User: The target is a DUF6960 family protein from Eubacteriales, or possibly one domain of it.

Target sequence: MSYINTWGVYQAFQGIDDDMIDIDDRMNFFGMIPNGKIFECVNAGENLTLRYGDKEFRVNPQLYKVVNEPKYKIGDKVNIISKSKIVKITDINWHIKENTPFYFVQEDGKKSTRRYYESELEKLDEL

Starting nanobody, numbered sequentially: QVQLVETGGGLVQAGGSLRLSCAASGNISSIIATGWFRQAPGKQRELVAAIFSNGSISYADSVKGRFTISRDNTKGSVYLQMNSLKPEDTAVYYCAAVVLESPYDSETYWGRGTQVTVSS

Structure prediction before any mutation:
């Protein structure tokens, strides 16, 4: 099965799985706190190329696990329904127990520490 | 906000040694990884060595056994001891640091670079 155009999580433990990450990407990959994040697989060969926002990482396929495609993507502008407030998606994570994405957003120029679930957000059709 | 300054570059004959230093200032308590990258003319920037706050170290295959990365936790400085230098090591060497901005987010900051030239 080709992984291209799939979405997935990549669980690599630093100190154990270091060689699973291309050496040139390794510092930035572990530094971006990858566990739980949902990546897009944009290329597949011996290694996968995983995208997260404007960053890409080359990784061994062995630790990649496909999840459902998130409804919202990094950079999307969405409305927080309860606040009637337009925000930008900055981070997308996978909730293992609920089998659903959750999101972090940029609110008032700062990234939130509060997670938002899909039901709390809505798309801006007019933009 | 972190500023990084590299020192210790220069001209050296093949087989020689150099020690690079990376001094960090600003919010250095939030640094979780520091590393050295290099870029030769016409080539892409590549990792040389990285040291993480948990003590994990990675080296590029081309430098294993010749280069040693170390950290002075008191000063927050990171060093690259380069032994048995080859002409192929000629490049601009950049210090980079990954800084936690939040529990879920980080950013990489880069120094201006220091030239290392290894003559045959």
């Amino acid at each position: 099965m080709s992984y291209i155009n799939t979405w997935g999580v990549y669980q690599a433990f630093q100190g154990i799985d270091d060689d699973m990450i291309d050496i040139d990407d390794r510092m930035n990959f572990f530094g971006m706190i990858p566990n739980g994040k949902i990546f897009e697989c944009v290329n597949a060969g011996e290694n996968l190329t995983l995208r997260y926002g404007d960053k890409e990482f080359r990784v061994n396929p062995q630790l990649y696990k496909v999840v459902n495609e998130p409804k919202y993507k990094i950079g999307d502008k969405v409305n927080i329904i309860s606040k009637s407030k337009i925000v930008k998606i900055t981070d997308i994570n996978w909730h293992i127990k609920e089998n659903t994405p959750f999101y972090f957003v940029q609110e008032d120029g700062k990234k939130s520490t509060r997670r938002y679930y899909e039901s709390e957000l809505e798309k801006l059709d007019e933009l | 906000q972190v500023q990084l300054v590299e020192t210790g570059g220069g001209l050296v004959q093949a087989g020689g040694s150099l020690r690079l230093s990376c001094a960090a200032s600003g919010n250095i308590s939030s640094i979780i990884a520091t590393g050295w990258f290099r870029q030769a003319p016409g080539k892409q920037r590549e990792l040389v060595a990285a040291i993480f706050s948990n003590g994990s170290i990675s080296y590029a295959d081309s430098v294993k056994g010749r280069f040693t990365i170390s950290r002075d936790n008191t000063k927050g400085s990171v060093y690259l001891q380069m032994n048995s230098l080859k002409p192929e090591d000629t490049a601009v060497y950049y210090c980079a640091a990954v800084v936690l901005e939040s529990p879920y987010d980080s950013e990489t900051y880069w120094g201006r670079g220091t030239q290392v030239t290894v003559s045959s």

Expert: All structures and effects here are computed, with each effect drawn from a comparison of predicted interfaces rather than from measurement.

User: What does p.Ser56Arg/p.Tyr59Leu/p.Ser106Gly do to the nanobody?

Expert: It is predicted to stabilize the complex and becomes the reference. In CDR2, Ser56 rests against target Gln14, whereas Arg56 lightly reaches Gln14, Gly15 and Asp18; position 59 only grazes target Ile23 either way. In CDR3, Gly106 gives up serine's hydrogen bond to the target's Gly31 backbone, but neighboring Glu107 gains a salt bridge with target Lys55. Glycine may let the loop settle closer, though no swap can be credited alone.

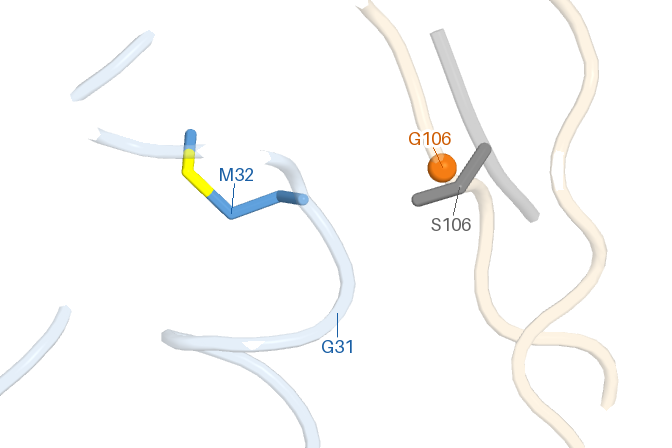
The p.Ser106Gly swap near target Gly31 and Met32, with the old side chain gray, the new one orange and target residues blue. Only one of the repeated predictions is pictured each time, with dashes for its possible hydrogen bonds; the description keeps to bonds found in a majority of the models.

User: What about p.Gly35Tyr/p.Asp105Trp/p.Gly106Tyr?

Expert: This is predicted to be strongly deleterious, and no reliable binding pose emerges. Gly35 in CDR1 lies just off target Met27, Gly106 skims the target's Gly31 to Ile33 stretch, and Asp105 forms a salt bridge with target Lys111. Aromatic rings may crowd the glycine sites, and tryptophan cannot keep that charge pair.

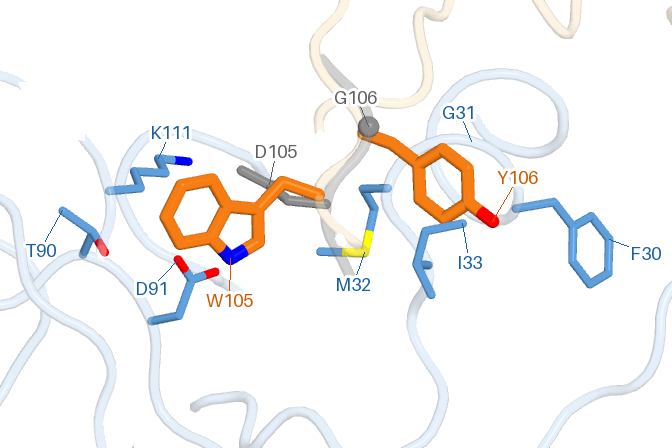
The p.Gly106Tyr and p.Asp105Trp swaps, overlaid on the reference pose near target Gly31, Met32, Ile33 and Lys111.

User: And p.Thr34Val, in CDR1?

Expert: The swap is predicted to be neutral, so the reference stays. Threonine and valine are similar in shape, and each makes only glancing contact with target Met27. The hydroxyl seems to matter little here.

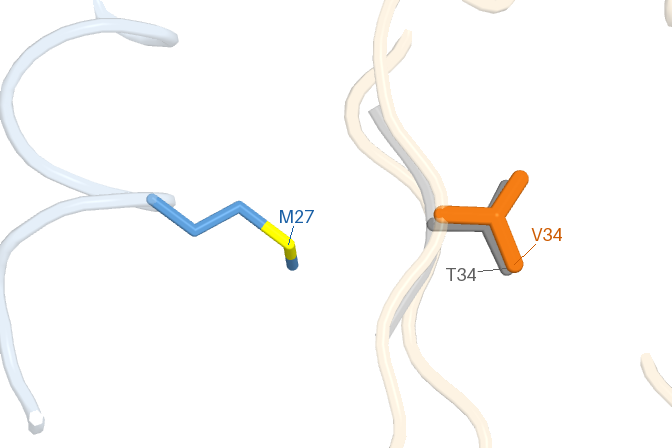
The p.Thr34Val swap beside target Met27.

User: How does p.Phe52Tyr fare?

Expert: It is predicted to be beneficial and is carried forward. Both rings pack against Met27 on a target helix, so this CDR2 swap preserves a hydrophobic contact while adding a hydroxyl. The contacts don't explain the gain: nothing new appears, and binder Tyr104 loses its hold on target Asp91 and Ser112.

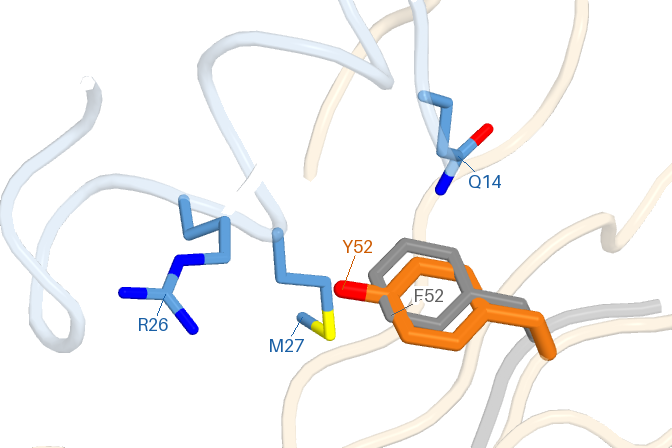
The p.Phe52Tyr swap among target Gln14, Arg26 and Met27.

User: What happens with p.Ile32Gln/p.Gly106Thr/p.Glu107Gln?

Expert: Together they are predicted to destabilize the complex and are dropped. In CDR1, Gln32 sits more closely on target Gly31 than isoleucine does. Thr106 trades glycine's backbone hydrogen bond with Gly31 for packing on target Met32 and a backbone hydrogen bond to target Lys55. Uncharged Gln107 loses the salt bridge to that lysine, a plausible cost, although the swaps cannot be separated.

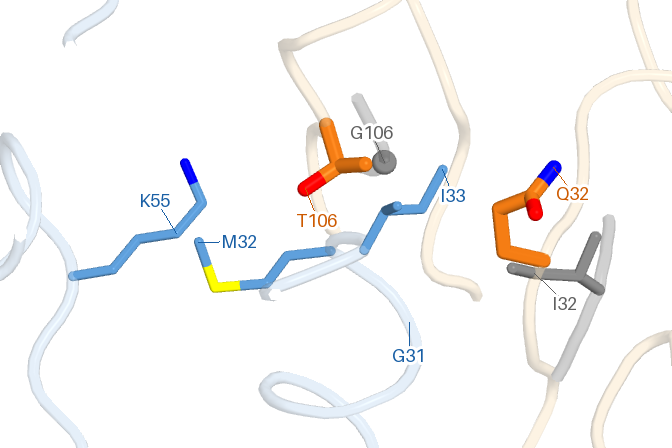
The p.Gly106Thr and p.Ile32Gln swaps near target Gly31, Met32, Ile33 and Lys55.

User: What does p.Ile32Glu do?

Expert: The swap is predicted to be deleterious, leaving the reference unchanged. Ile32 brushes target Gly31, but glutamate finds no lasting contact, and binder Ala50 also stops packing against target Met27. A negative charge probably has little to gain beside this uncharged patch of helix.

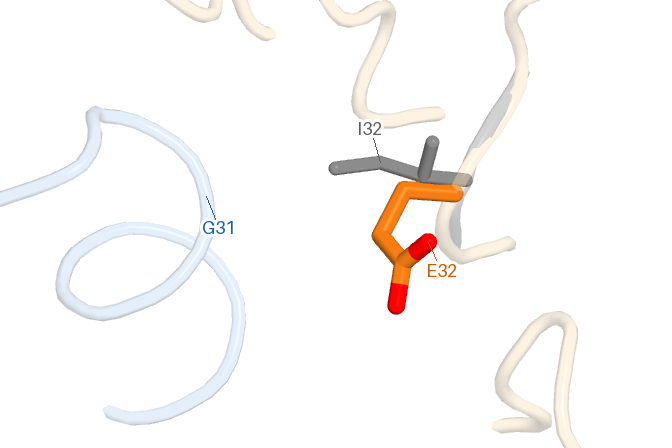
The p.Ile32Glu swap beside target Gly31.

User: And p.Ala50Arg/p.Arg56Met, both in CDR2?

Expert: The pair is predicted to destabilize the complex severely, leaving no dependable pose. Ala50 fits against target Met27, where a long, charged arginine may have no room. Met56 also removes the positive charge near target Asp18. Either swap could be responsible.

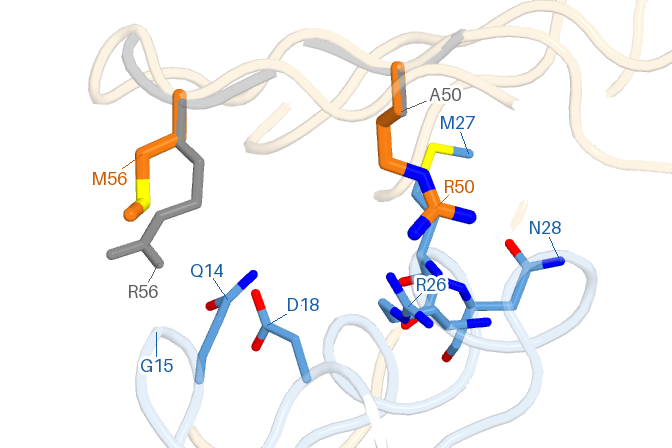
The p.Arg56Met and p.Ala50Arg swaps, overlaid on the reference pose near target Gly15, Asp18 and Met27.

User: What comes of p.Thr34Ser/p.Ser102Thr/p.Asp105Ser?

Expert: This design is predicted to be beneficial and takes over as the reference. Position 34 still only grazes target Met27. In CDR3, Thr102 packs against target Lys111, where serine has no stable contact. Asp105 pairs with that lysine but also sits near the target's negative Asp91; Ser105 hydrogen-bonds to the lysine without the like-charge repulsion. That relief may help binder Tyr104 regain Asp91 and Ser112, though no swap is isolated.

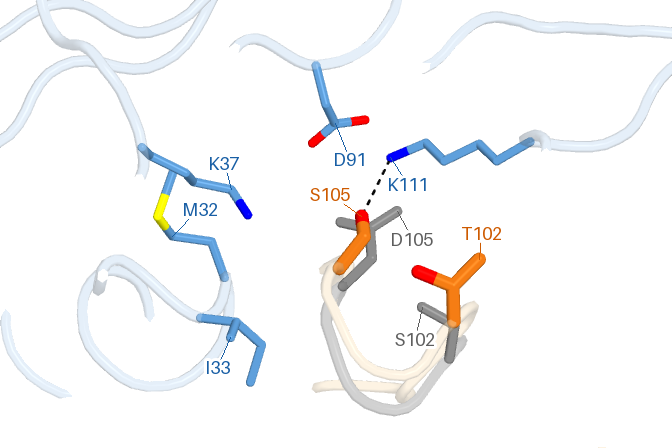
The p.Asp105Ser and p.Ser102Thr swaps near target Lys37, Asp91 and Lys111.

User: How about p.Gly106Met?

Expert: It is predicted to be strongly deleterious and is not kept. Glycine merely skims the target, whereas methionine packs against target Asn28, Met32, Lys55 and Phe57, and the nanobody shifts. New contacts form, including a salt bridge from framework Arg45 to target Asp24. However, binder Leu47 loses its backbone hydrogen bond to Asp24, and binder Arg56 loses a salt bridge with target Asp18. The larger side chain seems to fit only by displacing the rest of the interface.

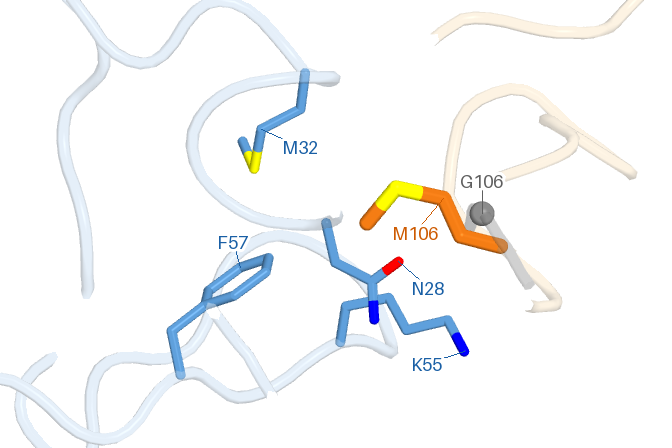
The p.Gly106Met swap near target Asn28, Met32, Lys55 and Phe57, with the old binder overlaid on the new pose.

User: What is the effect of p.Ser58Thr/p.Leu59Ile/p.Val98Phe?

Expert: A large destabilization of the complex is predicted, with no trustworthy pose. The CDR2 swaps are conservative, at positions that only brush target Arg26 and Ile23. Val98 in CDR3 sits directly against target Met27 and Gly31, so an oversized phenylalanine is the likeliest cause, though it is not tested alone.

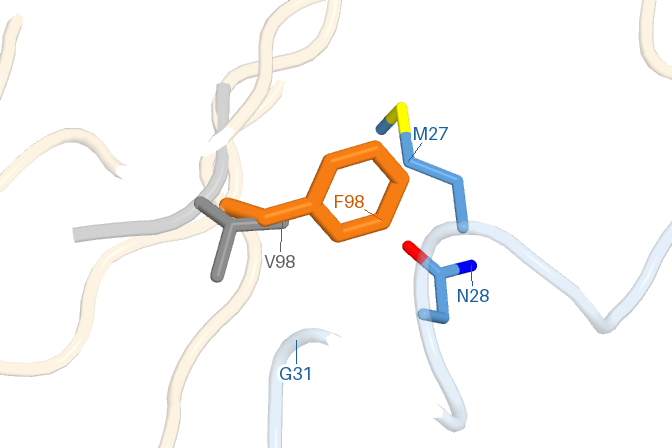
The p.Val98Phe swap, overlaid on the reference pose near target Met27, Asn28 and Gly31.

User: And p.Leu100Arg, in CDR3?

Expert: This one is predicted to be neutral and is not adopted. Arginine packs against target Ile33 as leucine does, presumably through the nonpolar part of its side chain. Nearby, binder Tyr104 gains packing on target Ser112, while binder Ser105 loses its hydrogen bond to target Lys111.

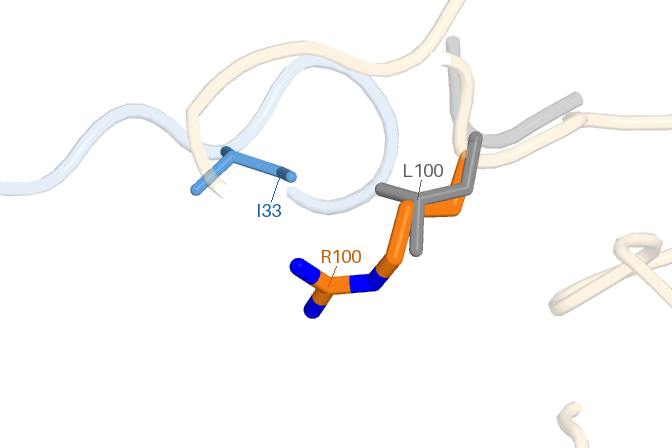
The p.Leu100Arg swap beside target Ile33.

User: What about p.Leu59Ser/p.Ser105Gln/p.Gly106Ile?

Expert: The combination is predicted to be highly deleterious, and its pose is unresolved. Leu59 has little contact with target Ile23 to lose, but longer Gln105 may disturb the hydrogen bond to target Lys111. Ile106 puts bulk beside the target's Gly31 to Ile33 stretch, which fits the poor result for methionine without proving the cause.

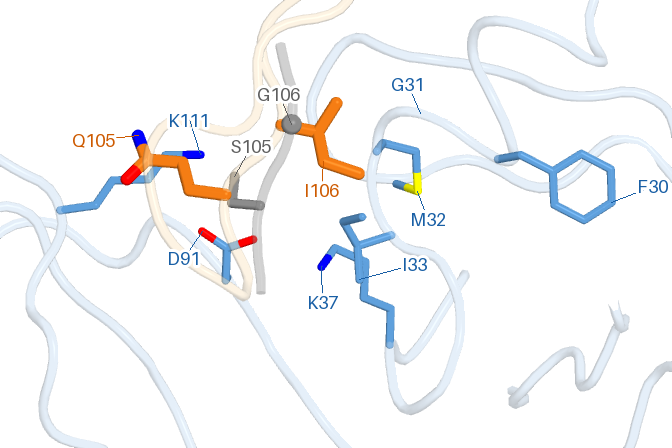
The p.Gly106Ile and p.Ser105Gln swaps, overlaid on the reference pose near target Gly31, Met32, Ile33 and Lys111.

User: How does p.Val98Ser/p.Leu100Arg turn out?

Expert: It is predicted to stabilize the complex and becomes the new reference. Ser98 keeps valine's contact with target Gly31 but gives up Met27, while Arg100 again lies against target Ile33. Binder Ile32 now packs on Gly31, and binder Tyr104 on target Ser112. Since p.Leu100Arg alone is neutral, the gain points to Ser98, by itself or with the arginine. A smaller side chain may let the target helix sit closer.

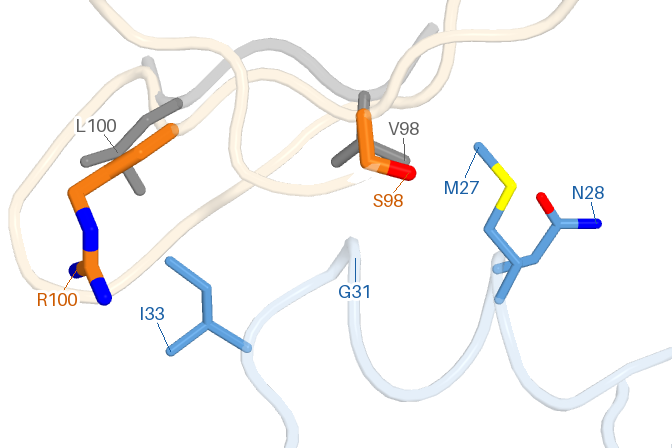
The p.Val98Ser and p.Leu100Arg swaps near target Met27, Asn28, Gly31 and Ile33.

User: What does p.Arg56Asn/p.Ser58Arg/p.Arg100Ser do?

Expert: It is predicted to destabilize the complex greatly, yielding no credible pose. Arg56 packs on target Gly15 and forms a salt bridge with Asp18, a charge pair asparagine cannot make. Arg58 brings a positive charge toward target Arg26, which serine only grazes, and Ser100 is probably too short to cover target Ile33. Any of these could contribute.

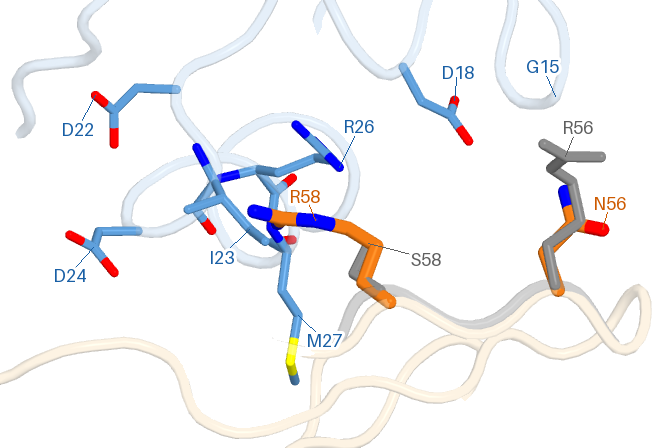
The p.Ser58Arg and p.Arg56Asn swaps, overlaid on the reference pose near target Gly15, Asp18 and Arg26.

User: And p.Tyr104Arg?

Expert: This single CDR3 swap is predicted to be severely deleterious, with no convincing pose. Tyr104 packs against target Asp91, Phe104 and Ser112, hydrogen-bonds to the Ser112 backbone, and uses its own backbone to bond with target Lys37. Arginine might pair with Asp91, but it lacks the aromatic ring and adds positive charge near Lys37. The site appears to depend on tyrosine's shape and hydrogen bonding.

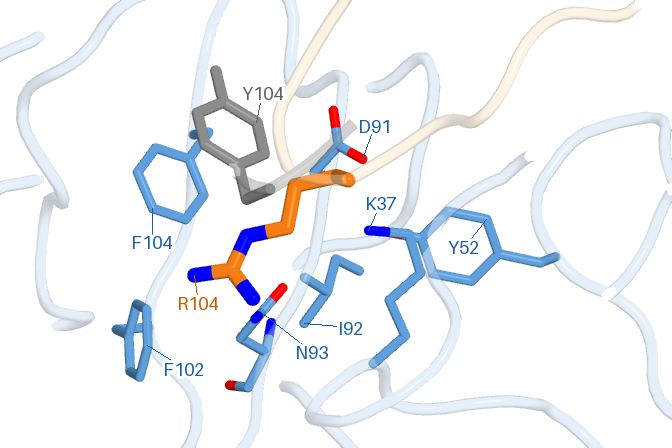
The p.Tyr104Arg swap, overlaid on the reference pose near target Lys37, Asp91 and Phe104.

User: What happens with p.Ala50Phe/p.Tyr52Met/p.Ser98Tyr?

Expert: The design is predicted to be strongly deleterious, and the nanobody cannot be placed reliably. Ala50 and Ser98 are small residues against target Met27 and Gly31, respectively, so rings there probably crowd the helix. Met52 also removes the aromatic surface that meets target Gln14 and Met27. Their separate effects are unknown.

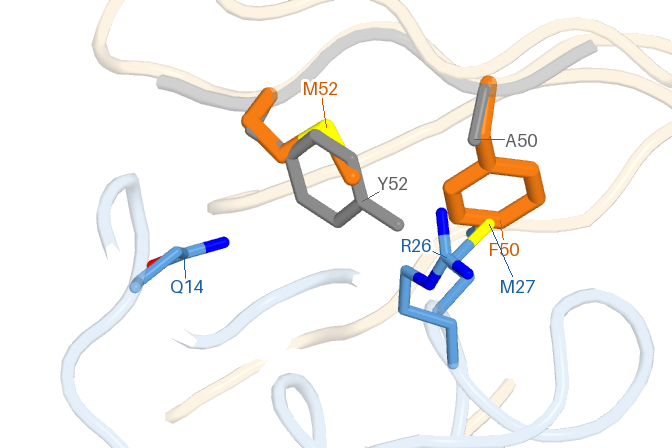
The p.Tyr52Met and p.Ala50Phe swaps, overlaid on the reference pose near target Gln14, Arg26 and Met27.

User: Which design is best overall?

Expert: It is the current reference, which carries p.Thr34Ser/p.Phe52Tyr/p.Ser56Arg/p.Tyr59Leu/p.Val98Ser/p.Leu100Arg/p.Ser102Thr/p.Asp105Ser/p.Ser106Gly. It is predicted to form a much more stable complex than the starting nanobody, with a confidently modelled interface.

Its sequence: QVQLVETGGGLVQAGGSLRLSCAASGNISSIIASGWFRQAPGKQRELVAAIYSNGRISLADSVKGRFTISRDNTKGSVYLQMNSLKPEDTAVYYCAASVRETPYSGETYWGRGTQVTVSS

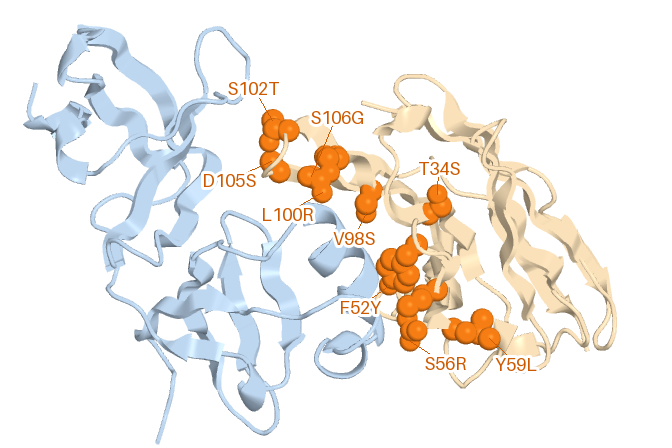
The whole final complex, with the target pale blue, the binder pale orange and side chains that differ from the start as orange spheres.

User: What does this target want from a binder?

Expert: The predictions favor a close fit around the target's helical Met27 and Gly31. Binder Ala33, Phe37, Ala50 and Tyr52 surround the methionine, Ile32 and Ser98 meet the glycine, and framework Leu47 holds target Ile23 and Asp24. Small side chains are preferred at binder positions 50, 98 and 106, and tyrosine at both 52 and 104, the latter anchoring CDR3 near target Asp91, Phe104 and Ser112. Either leucine or arginine at 100 covers target Ile33.

Around that core, the favored designs pair binder Arg56 with target Asp18 and binder Glu107 with target Lys55, and offer an uncharged Ser105 to target Lys111. The predictions argue against glutamate at binder position 32, arginine at 104 and bulk at 106. Large side chains at 50 and 98 also look unfavorable, though that evidence comes only from combined swaps.